A nanobody mutation series against an L7Ae-family ribosomal protein

The starting design is a 120-residue nanobody (VHH) modelled against a ribosomal protein of the L7Ae/L30e/S12e/Gadd45 family from Eubacteriales. Every structure and binding outcome described here is a computational prediction, and none is a measurement.

Target sequence: MNFLSTLGLCRKSGRLIHGFDPVCEELKNPKSKIAGVILASDVSEKTQKEMRFFCDKYSALLSQCDCTMDEIKSVLGKRTGVLAVLDEGLYASLTGEHKGK

Starting design: QVQLQESGGGLVQPGGSLRLSCAASGFTISDNAMSWVRQAPGEGREWVSSIGIKGGNTFYAKSVKGRFTIARDNVKNTLYLLMDSLKSDDTAVYYCAKGLTMIISKKDSWGQGTQVTVSS

Predicted structure:
Amino acid sequence: MNFLSTLGLCRKSGRLIHGFDPVCEELKNPKSKIAGVILASDVSEKTQKEMRFFCDKYSALLSQCDCTMDEIKSVLGKRTGVLAVLDEGLYASLTGEHKGK
Amino acid sequence: QVQLQESGGGLVQPGGSLRLSCAASGFTISDNAMSWVRQAPGEGREWVSSIGIKGGNTFYAKSVKGRFTIARDNVKNTLYLLMDSLKSDDTAVYYCAKGLTMIISKKDSWGQGTQVTVSS
């Protein structure tokens, strides 16, 4: 299953938070179920730096996918560069497509 | 200026053990999350392990869980990767990095790394 198809499954199953502010707010929750955060390939350096800061502070894994914000929009209906996945298995599936290459 | 210097690699037989070290300068390891990544010949870079700031939370890739241990010595400002039960698939150049990042990009600043070779 490719990245965008798996992302659609995350959304349909209620296991996706997207957007910089919503993700940062959930990271602050001590009972957060965020397994990890994924950045679009074309996020700004500022966004990457800020998300590294939040993920480090709140102990969340951070990765970056090969998909642009426009490609993500095609699945989610909103243009976004920041995705939080609420399931360890789905996070591993999304990020495992980039391992080894 | 932030600098990371990896060491401790070498040639080892399958089933052997190594301890990699990452000496940090320009920042304090205890104040930061830290990671190990590796790059095997002909492959992209692969995340291996991370350690968080608080509580000593540790994270491992499935391929190394149970065999590798990430640790740090805050007095020496040094990060370690203890590798046991080494396999040929573990052959790679190993790098340390700041953060809990799985981001593997050619744009990141990387040190020279330390070569681990597992061969009979």
């Amino acid at each position: 299953m490719n990245f965008l198809s798996t992302l659609g499954l995350c959304r349909k199953s209620g296991r996706l938070i997207h957007g910089f502010d919503p993700v940062c707010e959930e990271l602050k929750n001590p009972k957060s179920k965020i397994a990890g955060v994924i950045l679009a390939s074309d996020v700004s350096e500022k966004t990457q730096k800020e998300m590294r800061f939040f993920c480090d502070k709140y102990s969340a894994l951070l990765s970056q996918c090969d998909c642009t914000m426009d490609e993500i929009k095609s699945v989610l209906g909103k243009r976004t560069g920041v995705l939080a996945v609420l399931d360890e298995g789905l996070y591993a599936s999304l990020t495992g497509e980039h391992k080894g290459k | 200026q932030v600098q990371l210097q990896e060491s401790g690699g070498g040639l080892v037989q399958p089933g052997g053990s190594l301890r990699l070290s990452c000496a940090a300068s320009g920042f304090t390891i205890s104040d930061n999350a830290m990671s190990w990544v590796r790059q095997a010949p002909g492959e992209g870079r692969e995340w291996v392990s991370s350690i968080g700031i608080k509580g000593g939370n540790t994270f491992y890739a499935k391929s190394v869980k149970g065999r590798f241990t990430i640790a740090r010595d805050n007095v020496k400002n040094t990060l370690y990767l203890l590798m046991d039960s080494l396999k040929s698939d573990d052959t790679a150049v190993y790098y340390c990095a700041k953060g809990l990042t799985m981001i593997i990009s050619k744009k990141d600043s990387w040190g020279q790394g330390t070569q681990v070779t597992v061969s009979s």

Residues are numbered sequentially along each chain, with no antibody numbering scheme. The nanobody sits mainly through CDR3, which lies along the target strand L62 to Q64 and the loop leading into it. Binder M102 pairs its backbone with target L62 and rests against L61, S63 and Y91. Binder I103 covers the same strand and reaches target Q48 on a neighbouring helix. Binder T101 leans on target R52, while binder L100 touches target S59 and A60 and hydrogen-bonds through its backbone to D56. From CDR2, F59 lies against target L61. This design is the first incumbent, the running best on which each mutation is made and against which it is judged.

Round 1 makes M102->W in CDR3, and the variant ranks lower. Methionine lies against target L61, S63 and Y91, whereas with tryptophan the nanobody cannot be placed reliably. A rigid double ring may be too bulky beside the paired backbones. The starting design stays the incumbent.

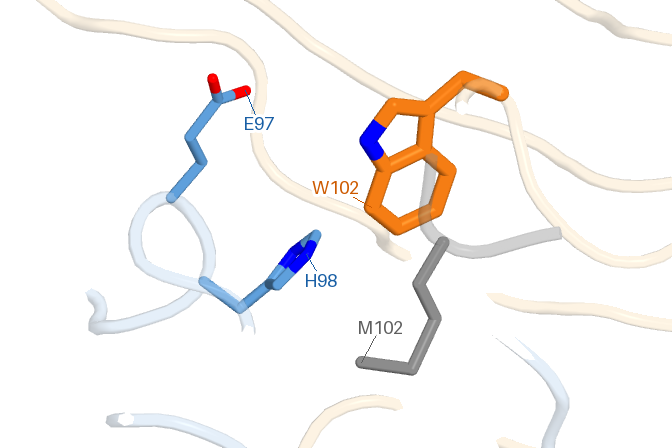
M102->W near target E97 and H98, with the old binder overlaid on the new pose, the old side chain gray, the new one orange and target residues blue. In every panel, a dashed line is a polar contact in that particular model; only those that persist from model to model count as bonds in the text.

Round 2 tries N57->R in CDR2, and predicted affinity rises. Asparagine only grazes target S59, but arginine hydrogen-bonds to the backbone of that loop residue, probably because its longer side chain brings a donor within reach. Binder M102 also picks up contact with target T95. The mutation is carried forward.

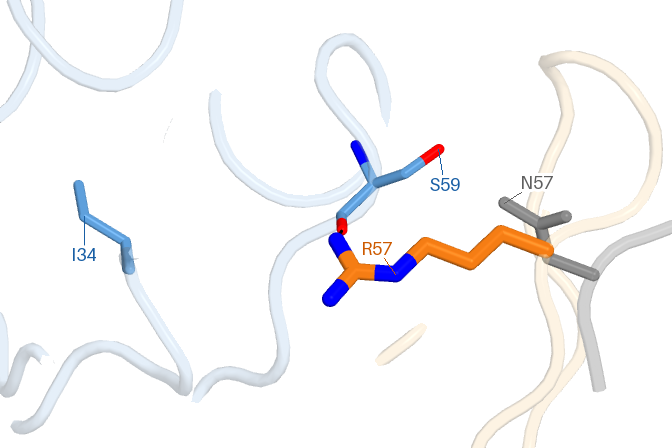
N57->R beside target I34 and S59.

In round 3, K106->L in CDR3 is predicted to be beneficial. Lysine has no lasting contact, while leucine settles against target Q48 and R52 and hydrogen-bonds to R52 through its backbone. A nonpolar side chain plausibly suits the aliphatic stems of these helix residues, and it removes a positive charge near the arginine. The gain comes despite the loss of a backbone bond from binder L100 to target L62, and of the contacts from binder M102 and I103 to target T95 and Q48, respectively. The incumbent now carries R57 and L106.

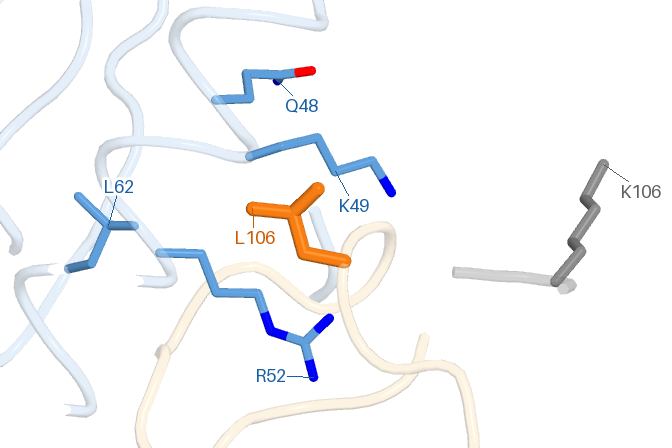
K106->L with target Q48, K49, R52 and L62, the old binder overlaid on the new pose.

Round 4, F59->Y in CDR2, ranks far lower. The ring still meets target L61 and the added hydroxyl bonds to the backbone of target S59, but the nanobody shifts on the target. Accommodating that hydroxyl may cost more in overall fit than the bond returns.

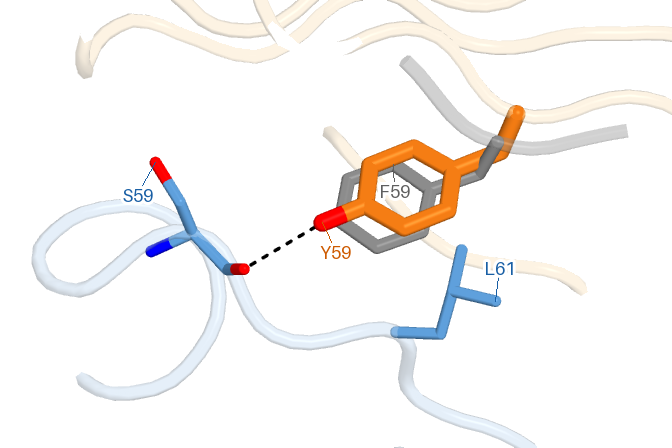
F59->Y next to target S59 and L61.

With I103->L in CDR3, the round 5 variant is predicted to bind much more weakly. Leucine keeps target S63 and Q64 but lets go of L62. Binder T101 also loses target L62, and binder L106 loses both target Q48 and its backbone bond to R52. Since the two side chains are the same size, the position of the branch seems to matter for seating the loop.

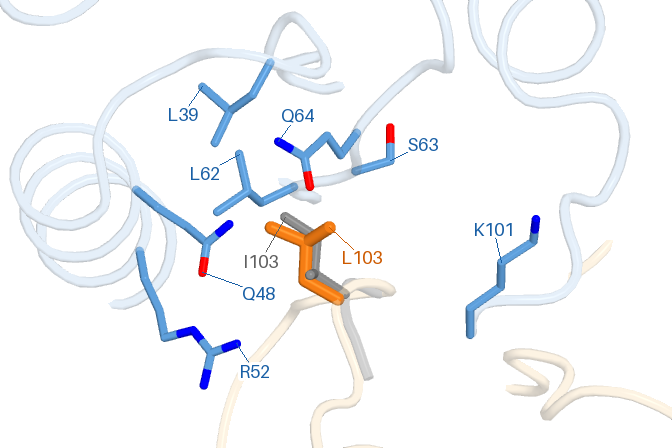
I103->L among target Q48, R52, L62, S63 and Q64.

Round 6 introduces D108->S in CDR3, which is predicted to be about neutral. Aspartate forms a salt bridge with target R52, and serine makes no persistent contact. The bridge apparently adds little net benefit, as is common for charge pairs that compete with water. The incumbent keeps D108.

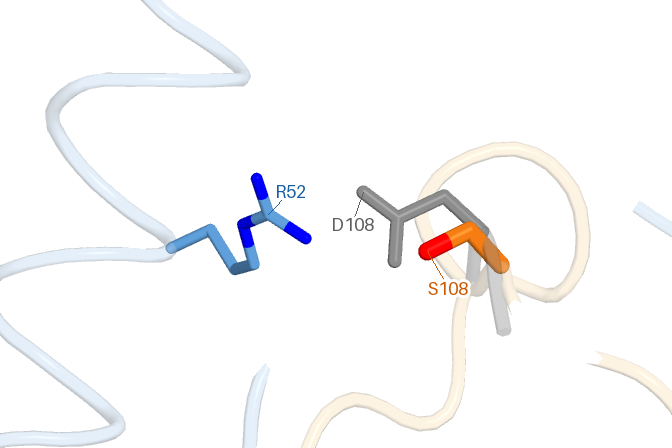
D108->S with target R52.

Round 7 makes I103->N, and predicted affinity falls. Asparagine stays against target S63 and Q64, hydrogen-bonding to S63 and to the backbone of Q64. However, it gives up target L62, and binder L106 no longer lies against target R52. The new polar bonds appear not to repay the lost nonpolar contact.

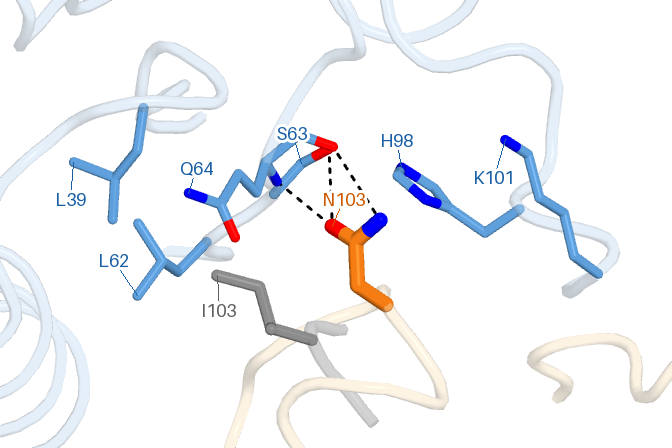
I103->N along target L62, S63 and Q64.

In round 8, M102->R ranks far lower. The methionine contacts with target L61 and S63, and its backbone pairing with L62, give way to a complex with no dependable arrangement. Arginine is flexible like methionine, so its charge and extra length are the likely difficulties on this partly nonpolar patch.

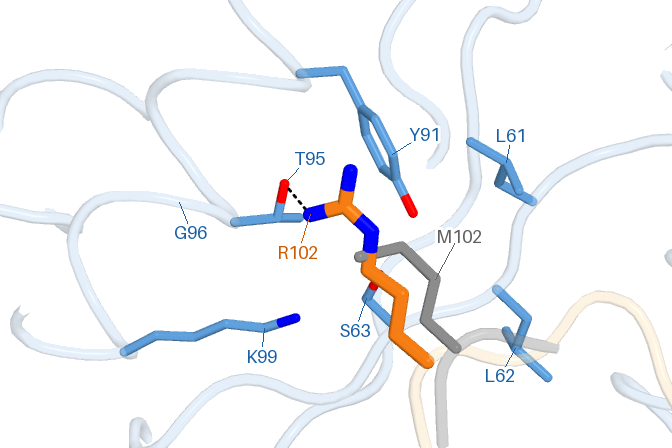
M102->R near target L61, L62, S63, Y91 and T95.

Round 9 tests D108->F, and the mutation is predicted to be strongly deleterious. The salt bridge to target R52 becomes a glancing touch, and binder L106 loses its hold on target Q48 and R52, backbone bond included. Serine removes the same bridge at no clear cost, so the likelier cause is a bulky ring disturbing the way L106 meets the helix.

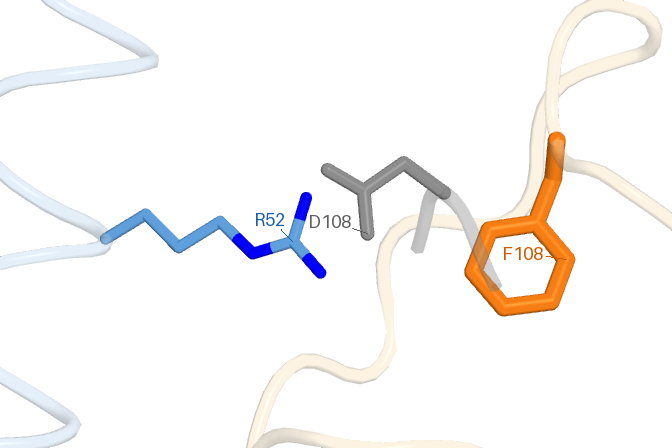
D108->F and target R52, with the old binder overlaid on the new pose.

Round 10 brings F59->I, and predicted affinity falls sharply. Phenylalanine rests on target L61, while the isoleucine variant has no trustworthy placement. Taken with the tyrosine result, this suggests that the site favors a flat ring without a polar tip, and that hydrophobicity alone is insufficient.

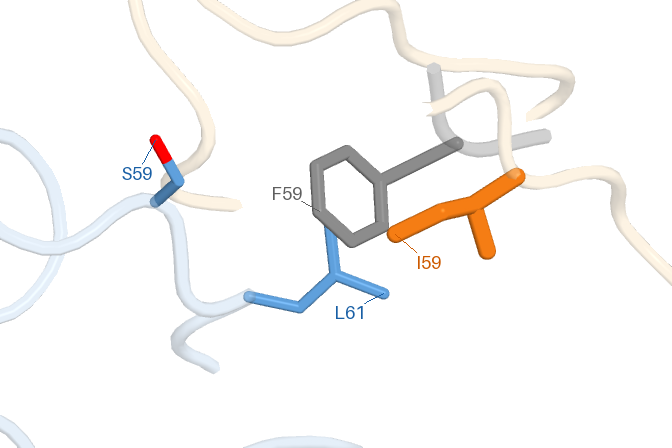
F59->I beside target S59 and L61.

The round 11 variant, M102->L, is predicted to bind more weakly. Leucine preserves the backbone pairing with target L62 and touches L62 and S63, but it misses L61. Methionine's slender, unbranched chain may follow this surface better than the branched, bulky or charged replacements do.

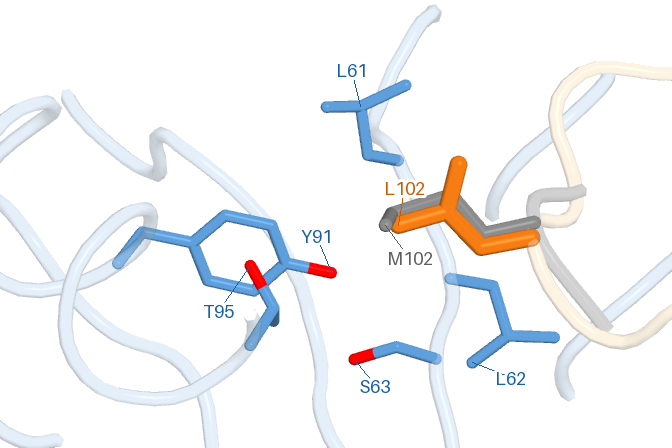
M102->L among target L61, L62, S63, Y91 and T95.

Round 12 makes I103->F, which ranks far lower. The ring contacts target S63 and Q64 but not L62, and renewed contact between binder M102 and target T95 does not compensate. Leucine, asparagine and phenylalanine all lose target L62 here, which points to isoleucine's shape as the better match for the strand.

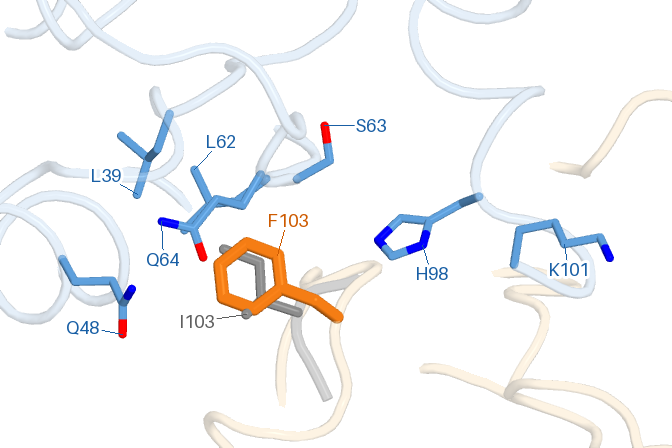
I103->F with target Q48, L62, S63 and Q64.

In round 13, K54->P in CDR2 is predicted to be deleterious. Neither residue holds a steady contact in this comparison, yet binder T101 loses target L62, and binder L106 loses target Q48 and its backbone bond to R52. Proline may restrict CDR2 in a way that alters how CDR3 sits, though the local contacts do not explain the result.

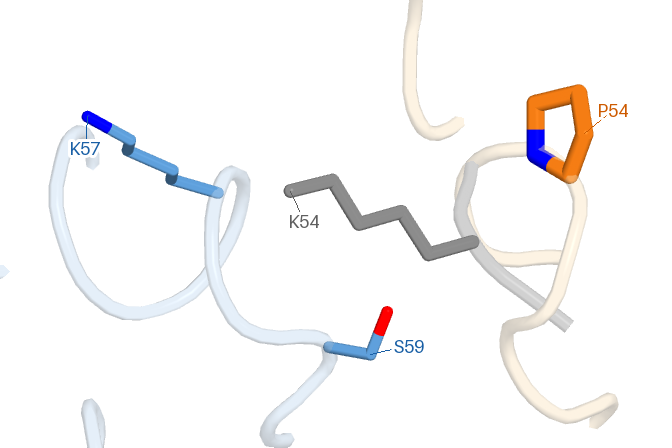
K54->P near target K57 and S59.

Round 14 tries R57->E, and the variant is predicted to bind far more weakly. Arginine donates a hydrogen bond to the backbone of target S59, and with glutamate the placement of the nanobody becomes uncertain. Unlike arginine and asparagine, glutamate has no side-chain donor, and its negative charge is probably unwelcome near a backbone carbonyl.

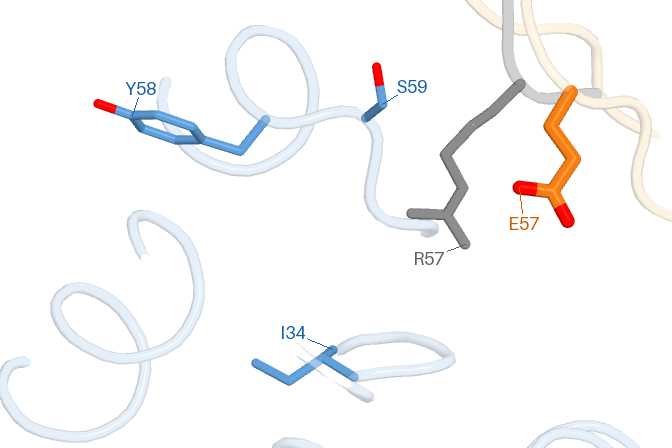
R57->E with target I34, Y58 and S59.

Round 15, G52->H in CDR2, ranks much lower. Glycine only brushes target S59, whereas histidine presses against it and adds a hydrogen bond. These added contacts do not account for the drop. The position may need glycine's small size or backbone freedom so close to the target loop.

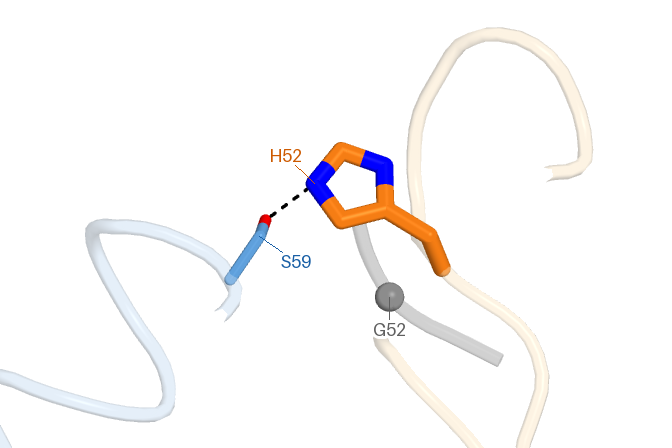
G52->H beside target S59.

Round 16 places A33->I in CDR1, and predicted affinity falls steeply. Alanine lies just at the edge of target D56, and the isoleucine variant yields no reliable model of the complex. There may be too little room for a branched nonpolar group against that acidic helix residue.

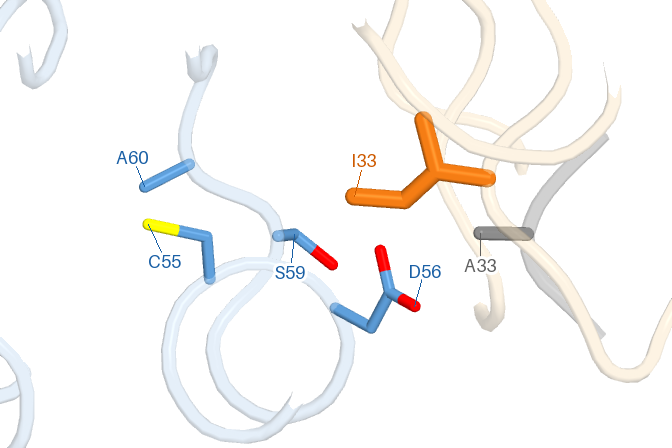
A33->I near target C55, D56, S59 and A60.

With K107->L in CDR3, the round 17 variant is predicted to bind much more tightly. Lysine has no stable contact and leucine only skims target R52, so direct contact explains little. Elsewhere, binder A33 and L100 now close onto target D56, and binder M102 regains target T95. Removing a positive charge near target R52, or changing the loop's preferred shape, may let the whole nanobody sit more snugly. L107 joins R57 and L106 in the incumbent.

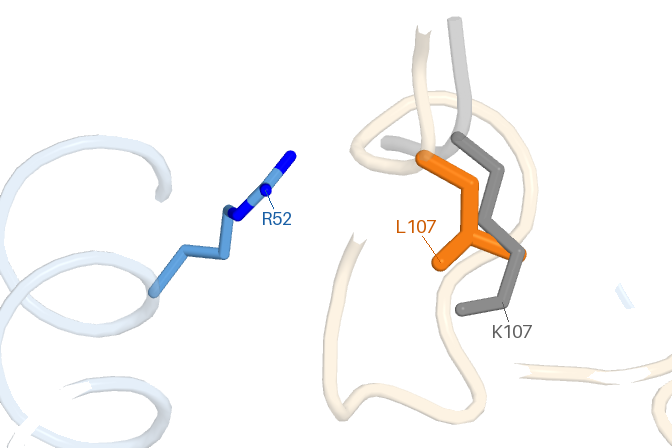
K107->L with target R52.

Round 18 makes L106->Y, and the variant ranks far lower. Tyrosine retains leucine's contacts with target Q48 and R52, reaches L39 and L62, and adds a hydrogen bond to Q48. Meanwhile, binder A33 and L100 both come away from target D56. The larger ring may improve its own fit while levering another part of the interface open, and the incumbent keeps leucine.

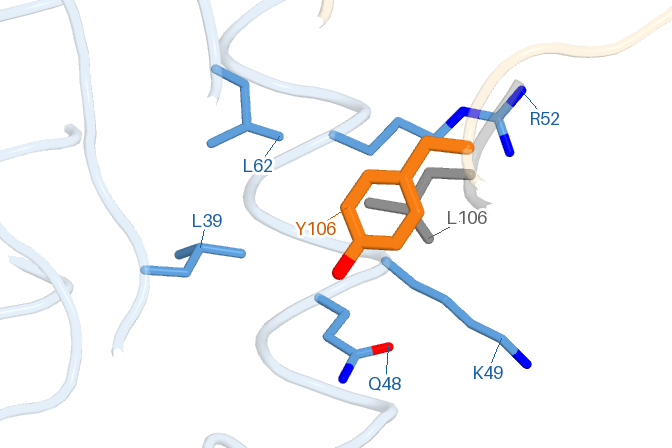
L106->Y among target L39, Q48, K49, R52 and L62.

The best design overall is the round 17 variant, combining N57->R, K106->L and K107->L. It ranks far higher than the start, and its interface is predicted with confidence.

Final design: QVQLQESGGGLVQPGGSLRLSCAASGFTISDNAMSWVRQAPGEGREWVSSIGIKGGRTFYAKSVKGRFTIARDNVKNTLYLLMDSLKSDDTAVYYCAKGLTMIISLLDSWGQGTQVTVSS

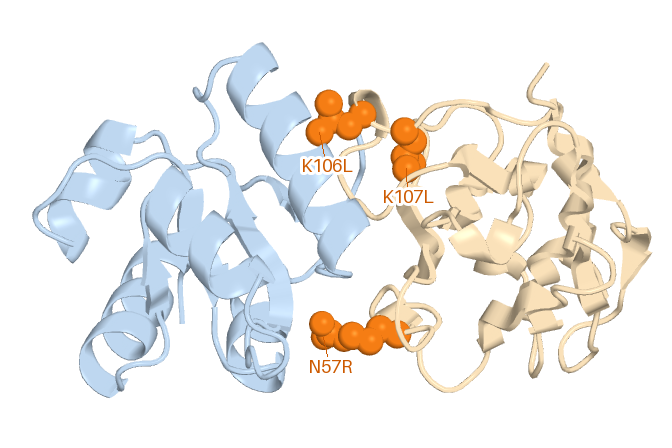
The whole final complex, with the target pale blue, the binder pale orange and the side chains that differ from the start as orange spheres.

The predictions favor a binder that lays CDR3 along the target's L62 to Q64 strand. Binder M102 and T101 hydrogen-bond to the backbone of target L62, while binder L100 spans target D56 and the S59 to L61 loop. Among the residues tried, flexible methionine is preferred at binder position 102 and beta-branched isoleucine at 103, with even leucine ranking lower at both.

At the target loop, the models favor a plain aromatic ring at binder position 59, which shares target L61 with framework W47, and a long hydrogen-bond donor at 57. The backbones of binder I53 and K54 also bond to target S59 in the final complex. At the target helix bearing Q48 and R52, leucine is favored over lysine at binder positions 106 and 107, the first making direct contact and the second apparently helping indirectly. Binder position 108 accepts aspartate or serine.

The predictions argue against bulky replacements at binder positions 33, 52, 102, 103, 106 and 108, against proline at 54, and against a negative charge at 57 or a positive one at 102. An extra hydrogen bond is a poor guide by itself, since the variants that add one at 52, 59, 103 and 106 all rank lower. What the models reward is a side chain that fits its own site while leaving the rest of the interface seated.